The target is immunity protein 74, from Bacillota.

Target sequence: MKITGGSNYIKFDLENGYVLKANGEMLVGNKFAVYRDSMKFWEAPHQNEEITEAQIIDIIEKVKRNTSNGTVQILFD

Starting antibody Fv, with the heavy and light chains each numbered sequentially: VH: EVQLLESGGGLVQPGGSLRLSCAASGFTLSSYRMAWVRQAPGKGLEWVSLLFKYIPPPYYADSVKGRFTISRDNSKNTLFLQMNRLRVEDTAVYFCVRKLQEVGPYFGLWGRGTLVTVSS VL: DIQMTQSPSTLSASVGDRVTMTCRASQTVYDNLAWYQQKPGKAPKLLIYQASTLQSGIPSRFSGSGSGTEFTLTISSLQPDDVATYYCQQAAYGTTFGLGTKVEIK

Structure prediction before any mutation:
């Protein structure tokens, strides 16, 4: 899973053709709070598919296991 | 129907303490990200504190960190701001604010505000 | 920290005029910009978020545009009810408000 982002969003690229853009906010101490309620729809070409709760949980668990991913700690709210 | 109502403002001496309350009605407080924003008389707006839905701890502006504490009581559907070691520069109207869902840190619902005056 | 500069600080116009005010960020905030209206003695009210999205219940004469460092709030036909101070907010790196533009009727 590849993680990229901007100042108010994070993208979770599952590297299987599915990319989820989630909104959030930057916090002090190199932390980013992802808004769980924004984790809804895949990017094109899968934009007409809604992400499931099981898929959300899987992304969150993958993020928790990826402790060496660099400079920003990702928190889910 | 949906509203926020602040209380607990007043006159206090420097070094004193106050506790602000914000009663929420028409919605469940714990389902939203909440904030306090203040406005000194005749001045602009300043973000003070932020309470997330699930992420602990709360976040604070540098100007109030260590002195102010945001909290909520879900059984009373009420947000609080404990203000300690108050300074003259803390004089402001304090607004309780509910953030929009999903889209970013934008302040969609505001209370009427409560005035805090810190003066000797 | 990001500096938010609003101009003009005061704007006088006639009822029916097209009114434009600007907000400049000291670095790019992308589209993470909101506009608020505040009348004397009242709480601010959200008008626009994400640079150009109109908040529910706000009259369509209000519009927002811009991205990066330059943003504009436009009132297409100024009404007496629009006399207020208008604040911008960047939401890209924490929260910073501008100092406001006060709108008056001549």
């Amino acid at each position: 899973m590849k993680i990229t982002g901007g100042s108010n969003y994070i993208k979770f690229d599952l590297e299987n053709g599915y990319v989820l853009k989630a909104n959030g906010e930057m916090l002090v101490g190199n932390k980013f709070a992802v808004y769980r309620d924004s984790m809804k729809f895949w990017e094109a070409p899968h934009q007409n598919e809604e992400i499931t709760e099981a898929q959300i949980i899987d992304i969150i668990e993958k993020v928790k296991r990826n402790t060496s991913n660099g400079t920003v700690q990702i928190l889910f709210d | 129907e949906v509203q926020l109502l602040e209380s607990g403002g007043g006159l206090v001496q420097p070094g004193g303490s106050l506790r602000l309350s914000c009663a929420a009605s028409g919605f469940t407080l714990s389902s939203y990200r909440m904030a306090w924003v203040r406005q000194a008389p005749g001045k602009g707006l300043e973000w003070v504190s932020l309470l997330f839905k699930y992420i602990p701890p709360p976040y604070y502006a540098d100007s109030v960190k260590g002195r102010f504490t945001i909290s909520r009581d879900n059984s009373k559907n009420t947000l609080f701001l404990q203000m300690n070691r108050l300074r003259v520069e803390d004089t402001a109207v304090y607004f309780c604010v509910r953030k929009l869902q999903e889209v970013g840190p934008y302040f969609g619902l505001w209370g009427r505000g409560t005035l805090v005056t810190v003066s000797s | 920290d990001i500096q938010m500069t609003q101009s003009p600080s005061t704007l006088s116009a006639s009822v029916g005029d097209r009114v434009t005010m600007t907000c400049r960020a000291s670095q790019t905030v992308y589209d993470n910009l909101a506009w608020y209206q505040q009348k004397p003695g009242k709480a601010p009210k959200l008008l626009i978020y994400q640079a150009s999205t109109l908040q529910s219940g706000i009259p369509s004469r209000f519009s927002g545009s811009g991205s990066g460092t330059e943003f504009t709030l436009t009132i297409s036909s100024l009404q007496p009810d629009d006399v207020a101070t208008y604040y911008c907010q960047q939401a890209a790196y924490g929260t910073t408000f501008g100092l406001g533009t006060k709108v008056e009727i001549k």

Every structure and every change in binding described here comes from computation, and none has been measured.

## Step 1: Proline and aspartate

What happens with heavy K53P and light N32D together? In silico, the pair performs on a par with the starting design, which remains the template. Heavy Pro53 still rests against target Asp77, but proline has no backbone NH, and the hydrogen bond Lys53 made there disappears. Light Asp32 keeps the hydrogen bond to target Ser7 and gives up the one to Asn8. The contacts do not explain why these losses cost so little.

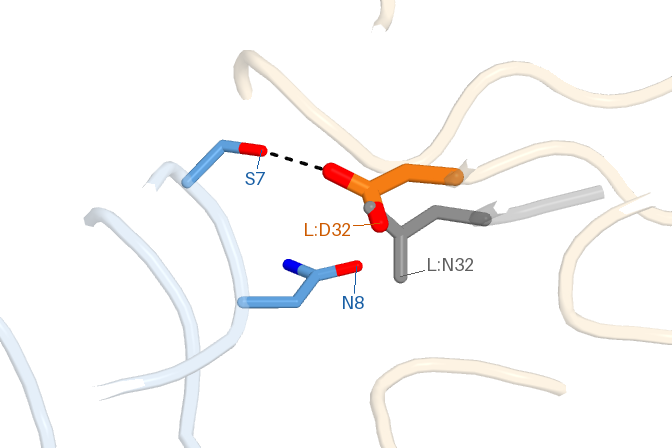
Light N32D beside target Ser7 and Asn8, with the old side chain in gray, the new one in orange and the target's residues in blue. These views use one predicted model apiece and draw its polar contacts as dashes; a bond that most other predictions lack is treated as absent in the text.

## Step 2: A serine in each chain

How does heavy G104S with light Y30S fare? It underperforms the template in silico and is dropped. Heavy Gly104 only grazes target Tyr35, whereas serine finds a hydrogen bond to target Asn8. Meanwhile, the ring of light Tyr30 lies against target Ser7, which the short replacement scarcely reaches. Lost packing may outweigh the new bond, or heavy position 104 may have little room for a side chain.

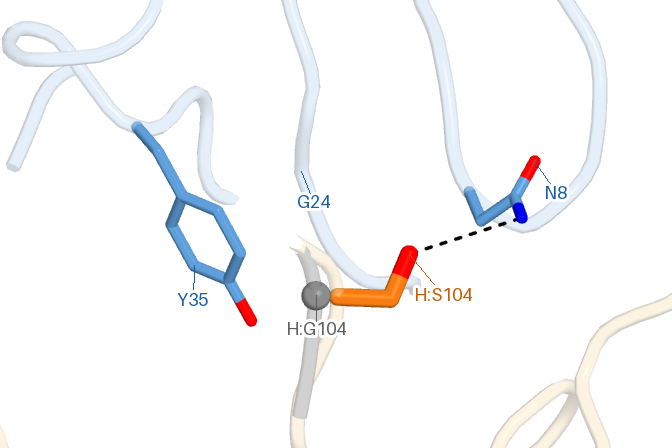
Heavy G104S with target Asn8, Gly24 and Tyr35.

## Step 3: Light position 91

Does light A91S make a difference? In silico it ties with the template, which stays as it is. The backbone of light Ala91 hydrogen-bonds to target Asn8, while Ser91 has no lasting contact with the target. That bond therefore seems to contribute little.

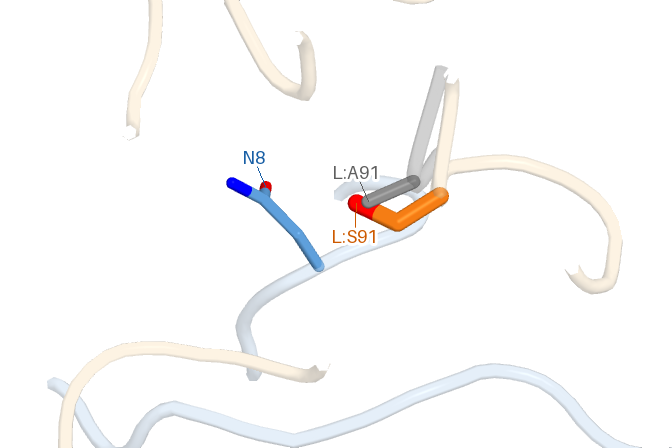
Light A91S near target Asn8.

## Step 4: Mutations across the loops

What comes of heavy P105G with light N32F/G94P? The combination underperforms in silico and is set aside. Heavy Pro105 sits against target Glu25, which glycine only brushes. Light Phe32 covers target Ser7 and Asn8 but cannot hydrogen-bond to them as asparagine does. Light Pro94 gains contact with target Val28, where glycine merely skimmed Met26. Heavy Glu102 also loses contacts with target Asp37 and Ser38, so the cost cannot be assigned to any one mutation.

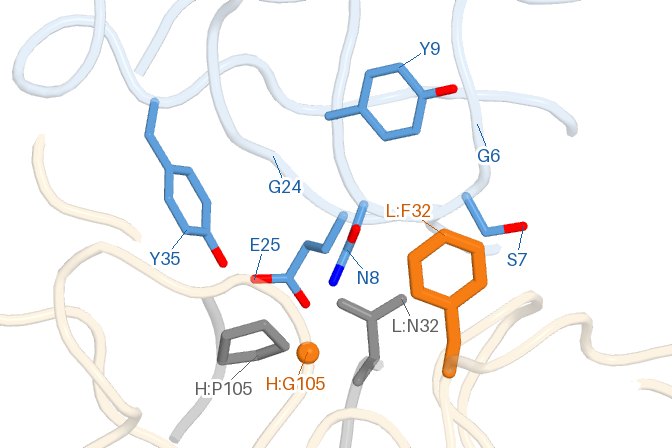
Light N32F and heavy P105G among target residues including Ser7, Asn8, Glu25 and Tyr35.

## Step 5: Heavy CDR2 and CDR3

Where does heavy Y54G/I55L/Q101R leave the design? It ends up level with the template in silico and is not adopted. Heavy Gly54 keeps the backbone hydrogen bond to target Asp77 but lacks the tyrosine's packing. Heavy Leu55 preserves most of the isoleucine's contacts, losing target Ala33. Heavy Arg101 forms a salt bridge with target Asp37, which glutamine hardly reached. Gains and losses may simply cancel.

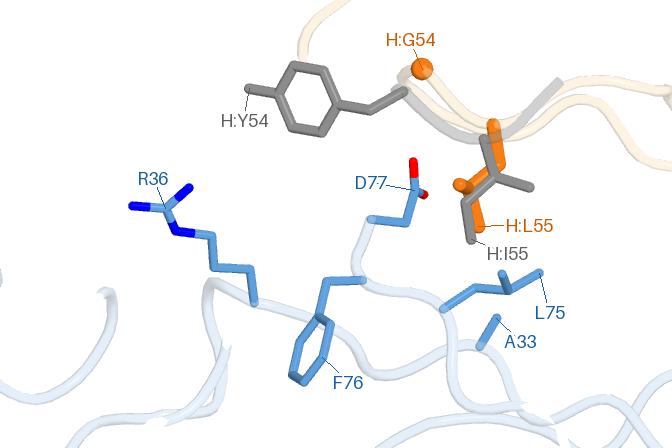
Heavy I55L and Y54G with target Ala33, Arg36, Leu75, Phe76 and Asp77.

## Step 6: Lysine to arginine

Does it matter which basic residue occupies a site, as in heavy K99R? Here it does: the mutant outperforms the template in silico and takes its place. Both side chains form a salt bridge with target Glu25, but heavy Arg99 also hydrogen-bonds to target Tyr35. Its broad guanidinium group can donate in several directions, which probably lets it serve both partners. The gain comes despite lost packing by heavy Phe52 and Pro105.

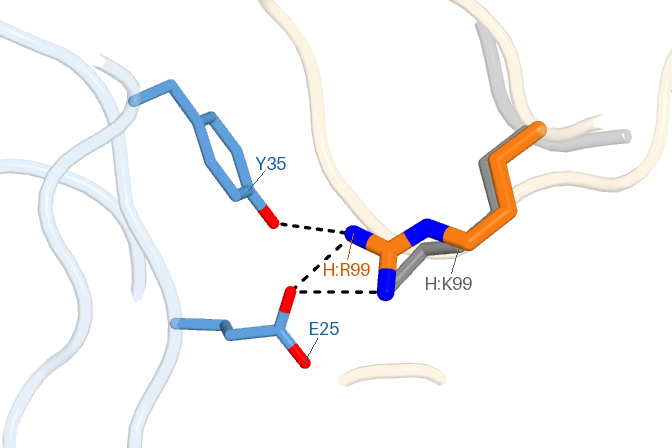
Heavy K99R with target Glu25 and Tyr35.

## Step 7: Arginine to lysine

And what of the opposite exchange, heavy R33K? This one underperforms in silico, so the arginine stays. Heavy Arg33 forms salt bridges with target Asp37 and Asp77, hydrogen-bonds to the Asp77 backbone and leans on Tyr35. Lysine lies against Tyr35 and Asp77 without making any of those polar links. Positive charge alone is evidently not enough, and arginine's reach and shape probably matter.

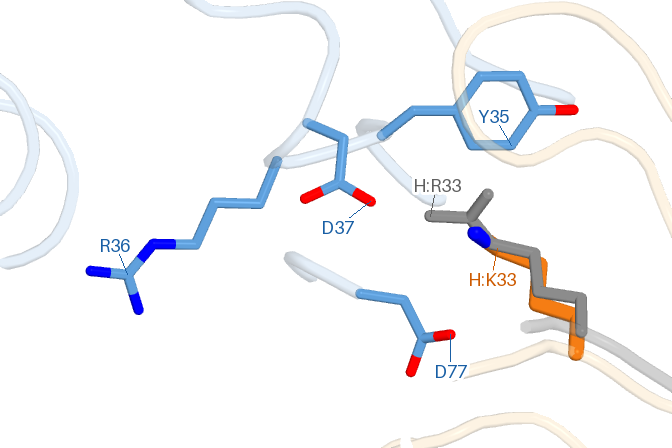
Heavy R33K with target Tyr35, Arg36, Asp37 and Asp77.

## Step 8: Larger side chains

How does the design respond to heavy I55Y with light Y30W/A92S? In silico it underperforms, and the template is unchanged. Heavy Ile55 nestles against target Ala33, Leu75, Phe76 and Asp77, while tyrosine retains only the backbone hydrogen bond to Asp77. Heavy Arg99 also loses its bond to target Tyr35. Light Trp30 meets target Ser7 as tyrosine did, and light Ser92, like alanine, only grazes Met26. The contacts point toward heavy position 55, though this step cannot isolate it.

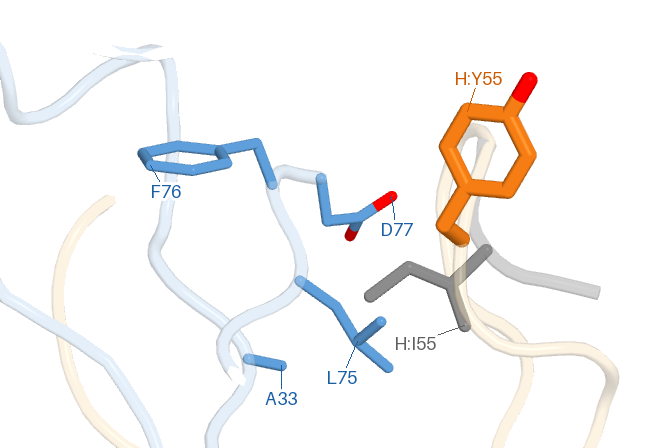
Heavy I55Y with target Ala33, Leu75, Phe76 and Asp77.

## Step 9: Heavy position 104

What does heavy G104E do? It underperforms the template by a wide margin in silico and is discarded. Glutamate makes only glancing contact with target Asn8 and Tyr35, little more than glycine offered. The losses appear in the light chain, where Tyr30 and Asn32 let go of target Ser7, and Asp31 loses a hydrogen bond to Asn8. A side chain here may disturb how the neighboring loop sits, which would also fit the serine result in step 2.

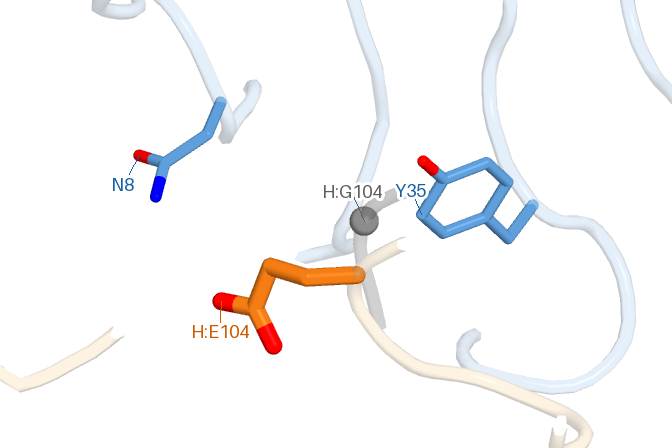
Heavy G104E near target Asn8 and Tyr35.

## Step 10: Aromatic substitutions

What is the effect of heavy R33F/V103Y with light Y30W? This set heavily underperforms in silico, and none of it is kept. Heavy Phe33 lies against target Tyr35 and Asp77 but cannot supply arginine's salt bridges or hydrogen bond. Heavy Tyr103 finds no stable contact, where valine at least brushed target Asn23 and Tyr35. Light Trp30 again rests on target Ser7. Given step 7, losing heavy Arg33 is a likely part of the cost.

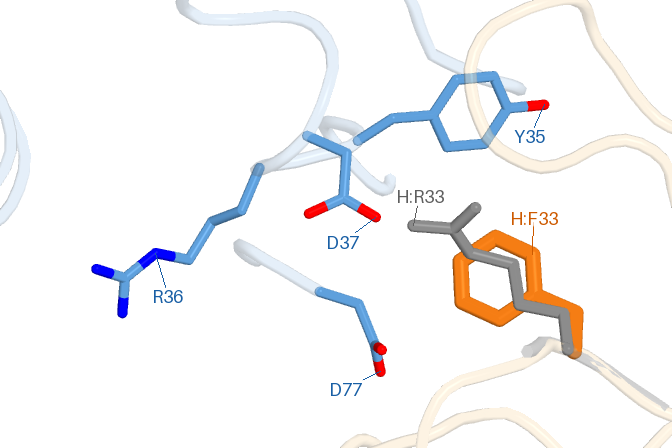
Heavy R33F with target Tyr35, Arg36, Asp37 and Asp77.

## Step 11: Heavy positions 53 and 99

How does heavy K53N/R99K compare? The template outperforms it by far in silico and is retained. Heavy Lys99 keeps the salt bridge to target Glu25 but loses the bond to Tyr35, undoing step 6. In this template, heavy Lys53 has a salt bridge to target Asp37, which neutral asparagine cannot make. Both mutations may contribute, although the tie with proline in step 1 suggests that the value of Lys53 depends on its surroundings.

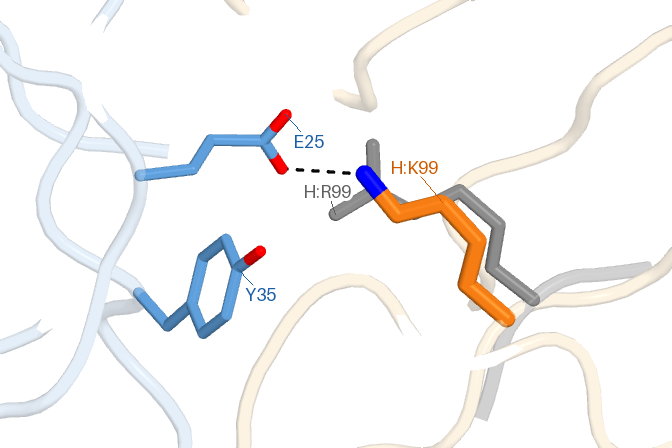
Heavy R99K with target Glu25 and Tyr35.

## Step 12: Heavy position 55

What does heavy I55Y do by itself? Alone, it too underperforms in silico, so isoleucine remains. Heavy Tyr55 touches target Leu75 and keeps the backbone bond to Asp77, but loses the packing against Ala33, Phe76 and Asp77. Once more, heavy Arg99 lets go of target Tyr35. A large, rigid ring seems to fit this site poorly.

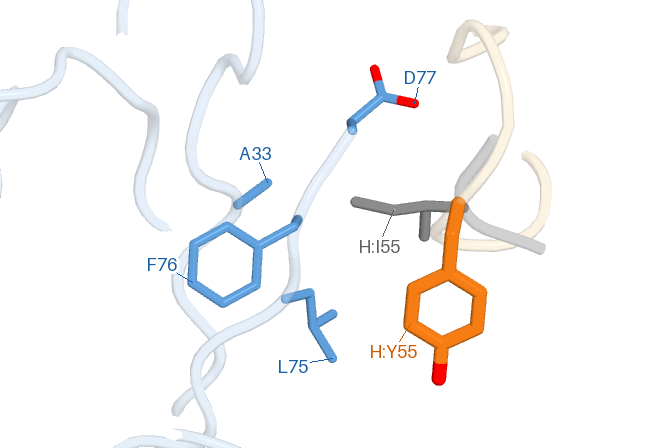
Heavy I55Y beside target Ala33, Leu75, Phe76 and Asp77.

## Step 13: Glutamine and isoleucine

What about heavy I55Q/V103I? The pair outperforms the template in silico, and both mutations are carried forward. Heavy Gln55 gives up packing on target Ala33 and Asp77, but stays against Leu75 and Phe76, keeps the backbone bond to Asp77 and adds a hydrogen bond to the Phe76 backbone. Heavy Ile103, like valine, only skims target Asn23 and Tyr35. Elsewhere, heavy Pro56 gains packing and heavy Arg33 loses its salt bridge to target Asp37. Glutamine's flexible chain and polar tip offer a plausible explanation, but neither mutation is tested alone.

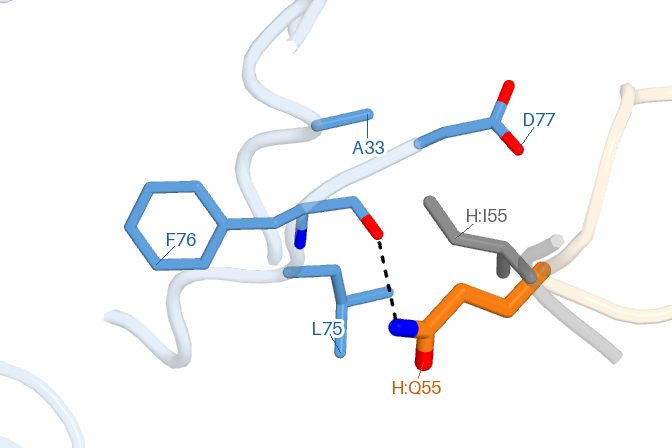
Heavy I55Q with target Ala33, Leu75, Phe76 and Asp77.

## Step 14: Around the edges

Does heavy P57E with light D31N/Y93L change the picture? It outperforms the template in silico and becomes the new one. Light Tyr93 has no stable contact in the outgoing template, whereas leucine settles against target Met26 and Val28, a natural hydrophobic match. Light Asn31 keeps the aspartate's hydrogen bond to target Asn8. Heavy position 57 makes no lasting contact before or after, yet nearby heavy Tyr54 now packs against target Arg36 and Asp37 and hydrogen-bonds to the latter. Either region could account for the gain.

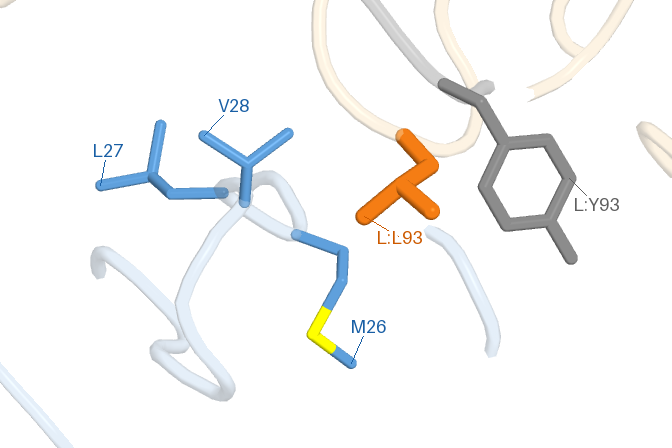
Light Y93L with target Met26, Leu27 and Val28.

## Step 15: Smaller side chains

What follows from heavy F52V/E102N with light N32S? The result underperforms in silico and is not kept. Heavy Val52 no longer reaches target Leu27 as phenylalanine does. Heavy Asn102 removes a negative charge near target Asp37, but also forfeits glutamate's hydrogen bonds to the backbone of Asp37 and Ser38. Light Ser32 loses asparagine's bonds to target Ser7 and Asn8. Any relief from repulsion appears too small to repay these combined losses.

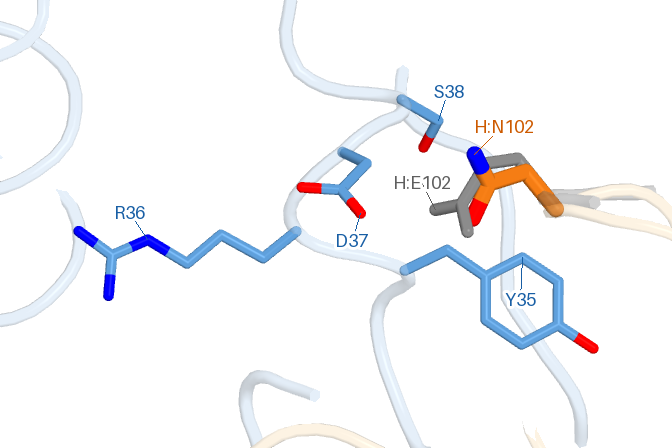
Heavy E102N with target Tyr35, Arg36, Asp37 and Ser38.

## Step 16: Heavy 53 and light 32

How do heavy K53N and light N32S behave together? In silico they underperform by a large margin, leaving the template in place. Heavy Asn53 keeps the backbone bond to target Asp77 but loses the salt bridge to Asp37, and heavy Tyr54 also releases Asp37. Light Ser32 again falls short of bonding to target Ser7 and Asn8. New links from heavy Arg33 and Gln101 to target Asp37 apparently do not compensate, and the two mutations' shares remain unresolved.

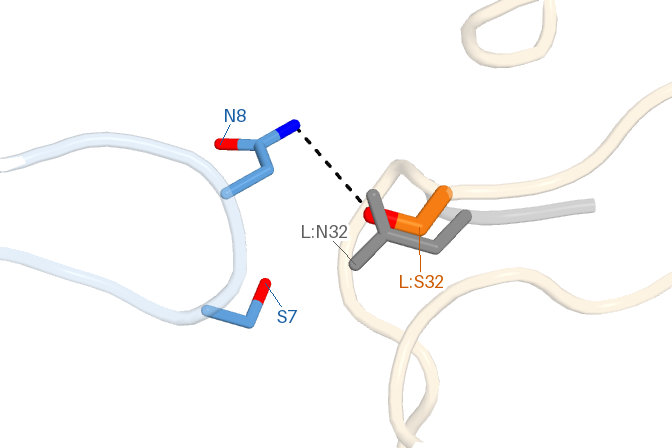
Light N32S with target Ser7 and Asn8.

## What the predictions favor

The best design is the template from step 14, carrying heavy I55Q/P57E/K99R/V103I and light D31N/Y93L. It far outperforms the starting design in silico, with a confidently predicted interface.

Its sequence: VH: EVQLLESGGGLVQPGGSLRLSCAASGFTLSSYRMAWVRQAPGKGLEWVSLLFKYQPEPYYADSVKGRFTISRDNSKNTLFLQMNRLRVEDTAVYFCVRRLQEIGPYFGLWGRGTLVTVSS VL: DIQMTQSPSTLSASVGDRVTMTCRASQTVYNNLAWYQQKPGKAPKLLIYQASTLQSGIPSRFSGSGSGTEFTLTISSLQPDDVATYYCQQAALGTTFGLGTKVEIK

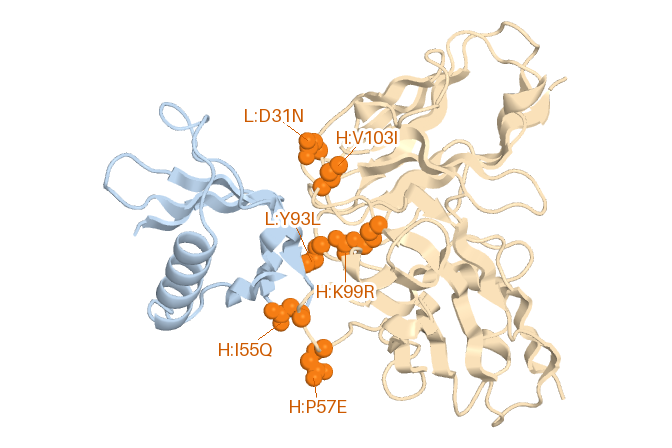
The whole final complex, with the target in pale blue, the binder in pale orange and the side chains that differ from the start as orange spheres.

The predictions favor meeting the target's acidic residues with well-placed basic side chains. The clearest cases are heavy Arg33, against target Asp77, and heavy Arg99, linking target Glu25 and Tyr35. Lysine does less well at both. Heavy Lys53 pairs with target Asp37, though its support comes only from combined mutations.

Heavy positions 53 to 55 hold target Asp77 through backbone hydrogen bonds. Position 55 appears to suit a medium-sized side chain, such as glutamine, which also bonds to the target's Phe76 backbone. Heavy Glu102 seems worth keeping for its bonds to the backbone of target Asp37 and Ser38, despite the neighboring like charge.

On evidence from combined mutations, the models also favor hydrophobic cover for target Met26, Leu27 and Val28, supplied by heavy Phe52 and light Leu93. Target Ser7 and Asn8 suit hydrogen-bonding partners at light positions 31 and 32, with Tyr30 packed alongside.

The changes to avoid are replacing either of those arginines, putting tyrosine at heavy position 55 and adding a side chain, especially glutamate, at heavy Gly104. Asparagine at heavy 53 and serine at light 32 are also suspect, since every design containing either is predicted to bind less well than its template.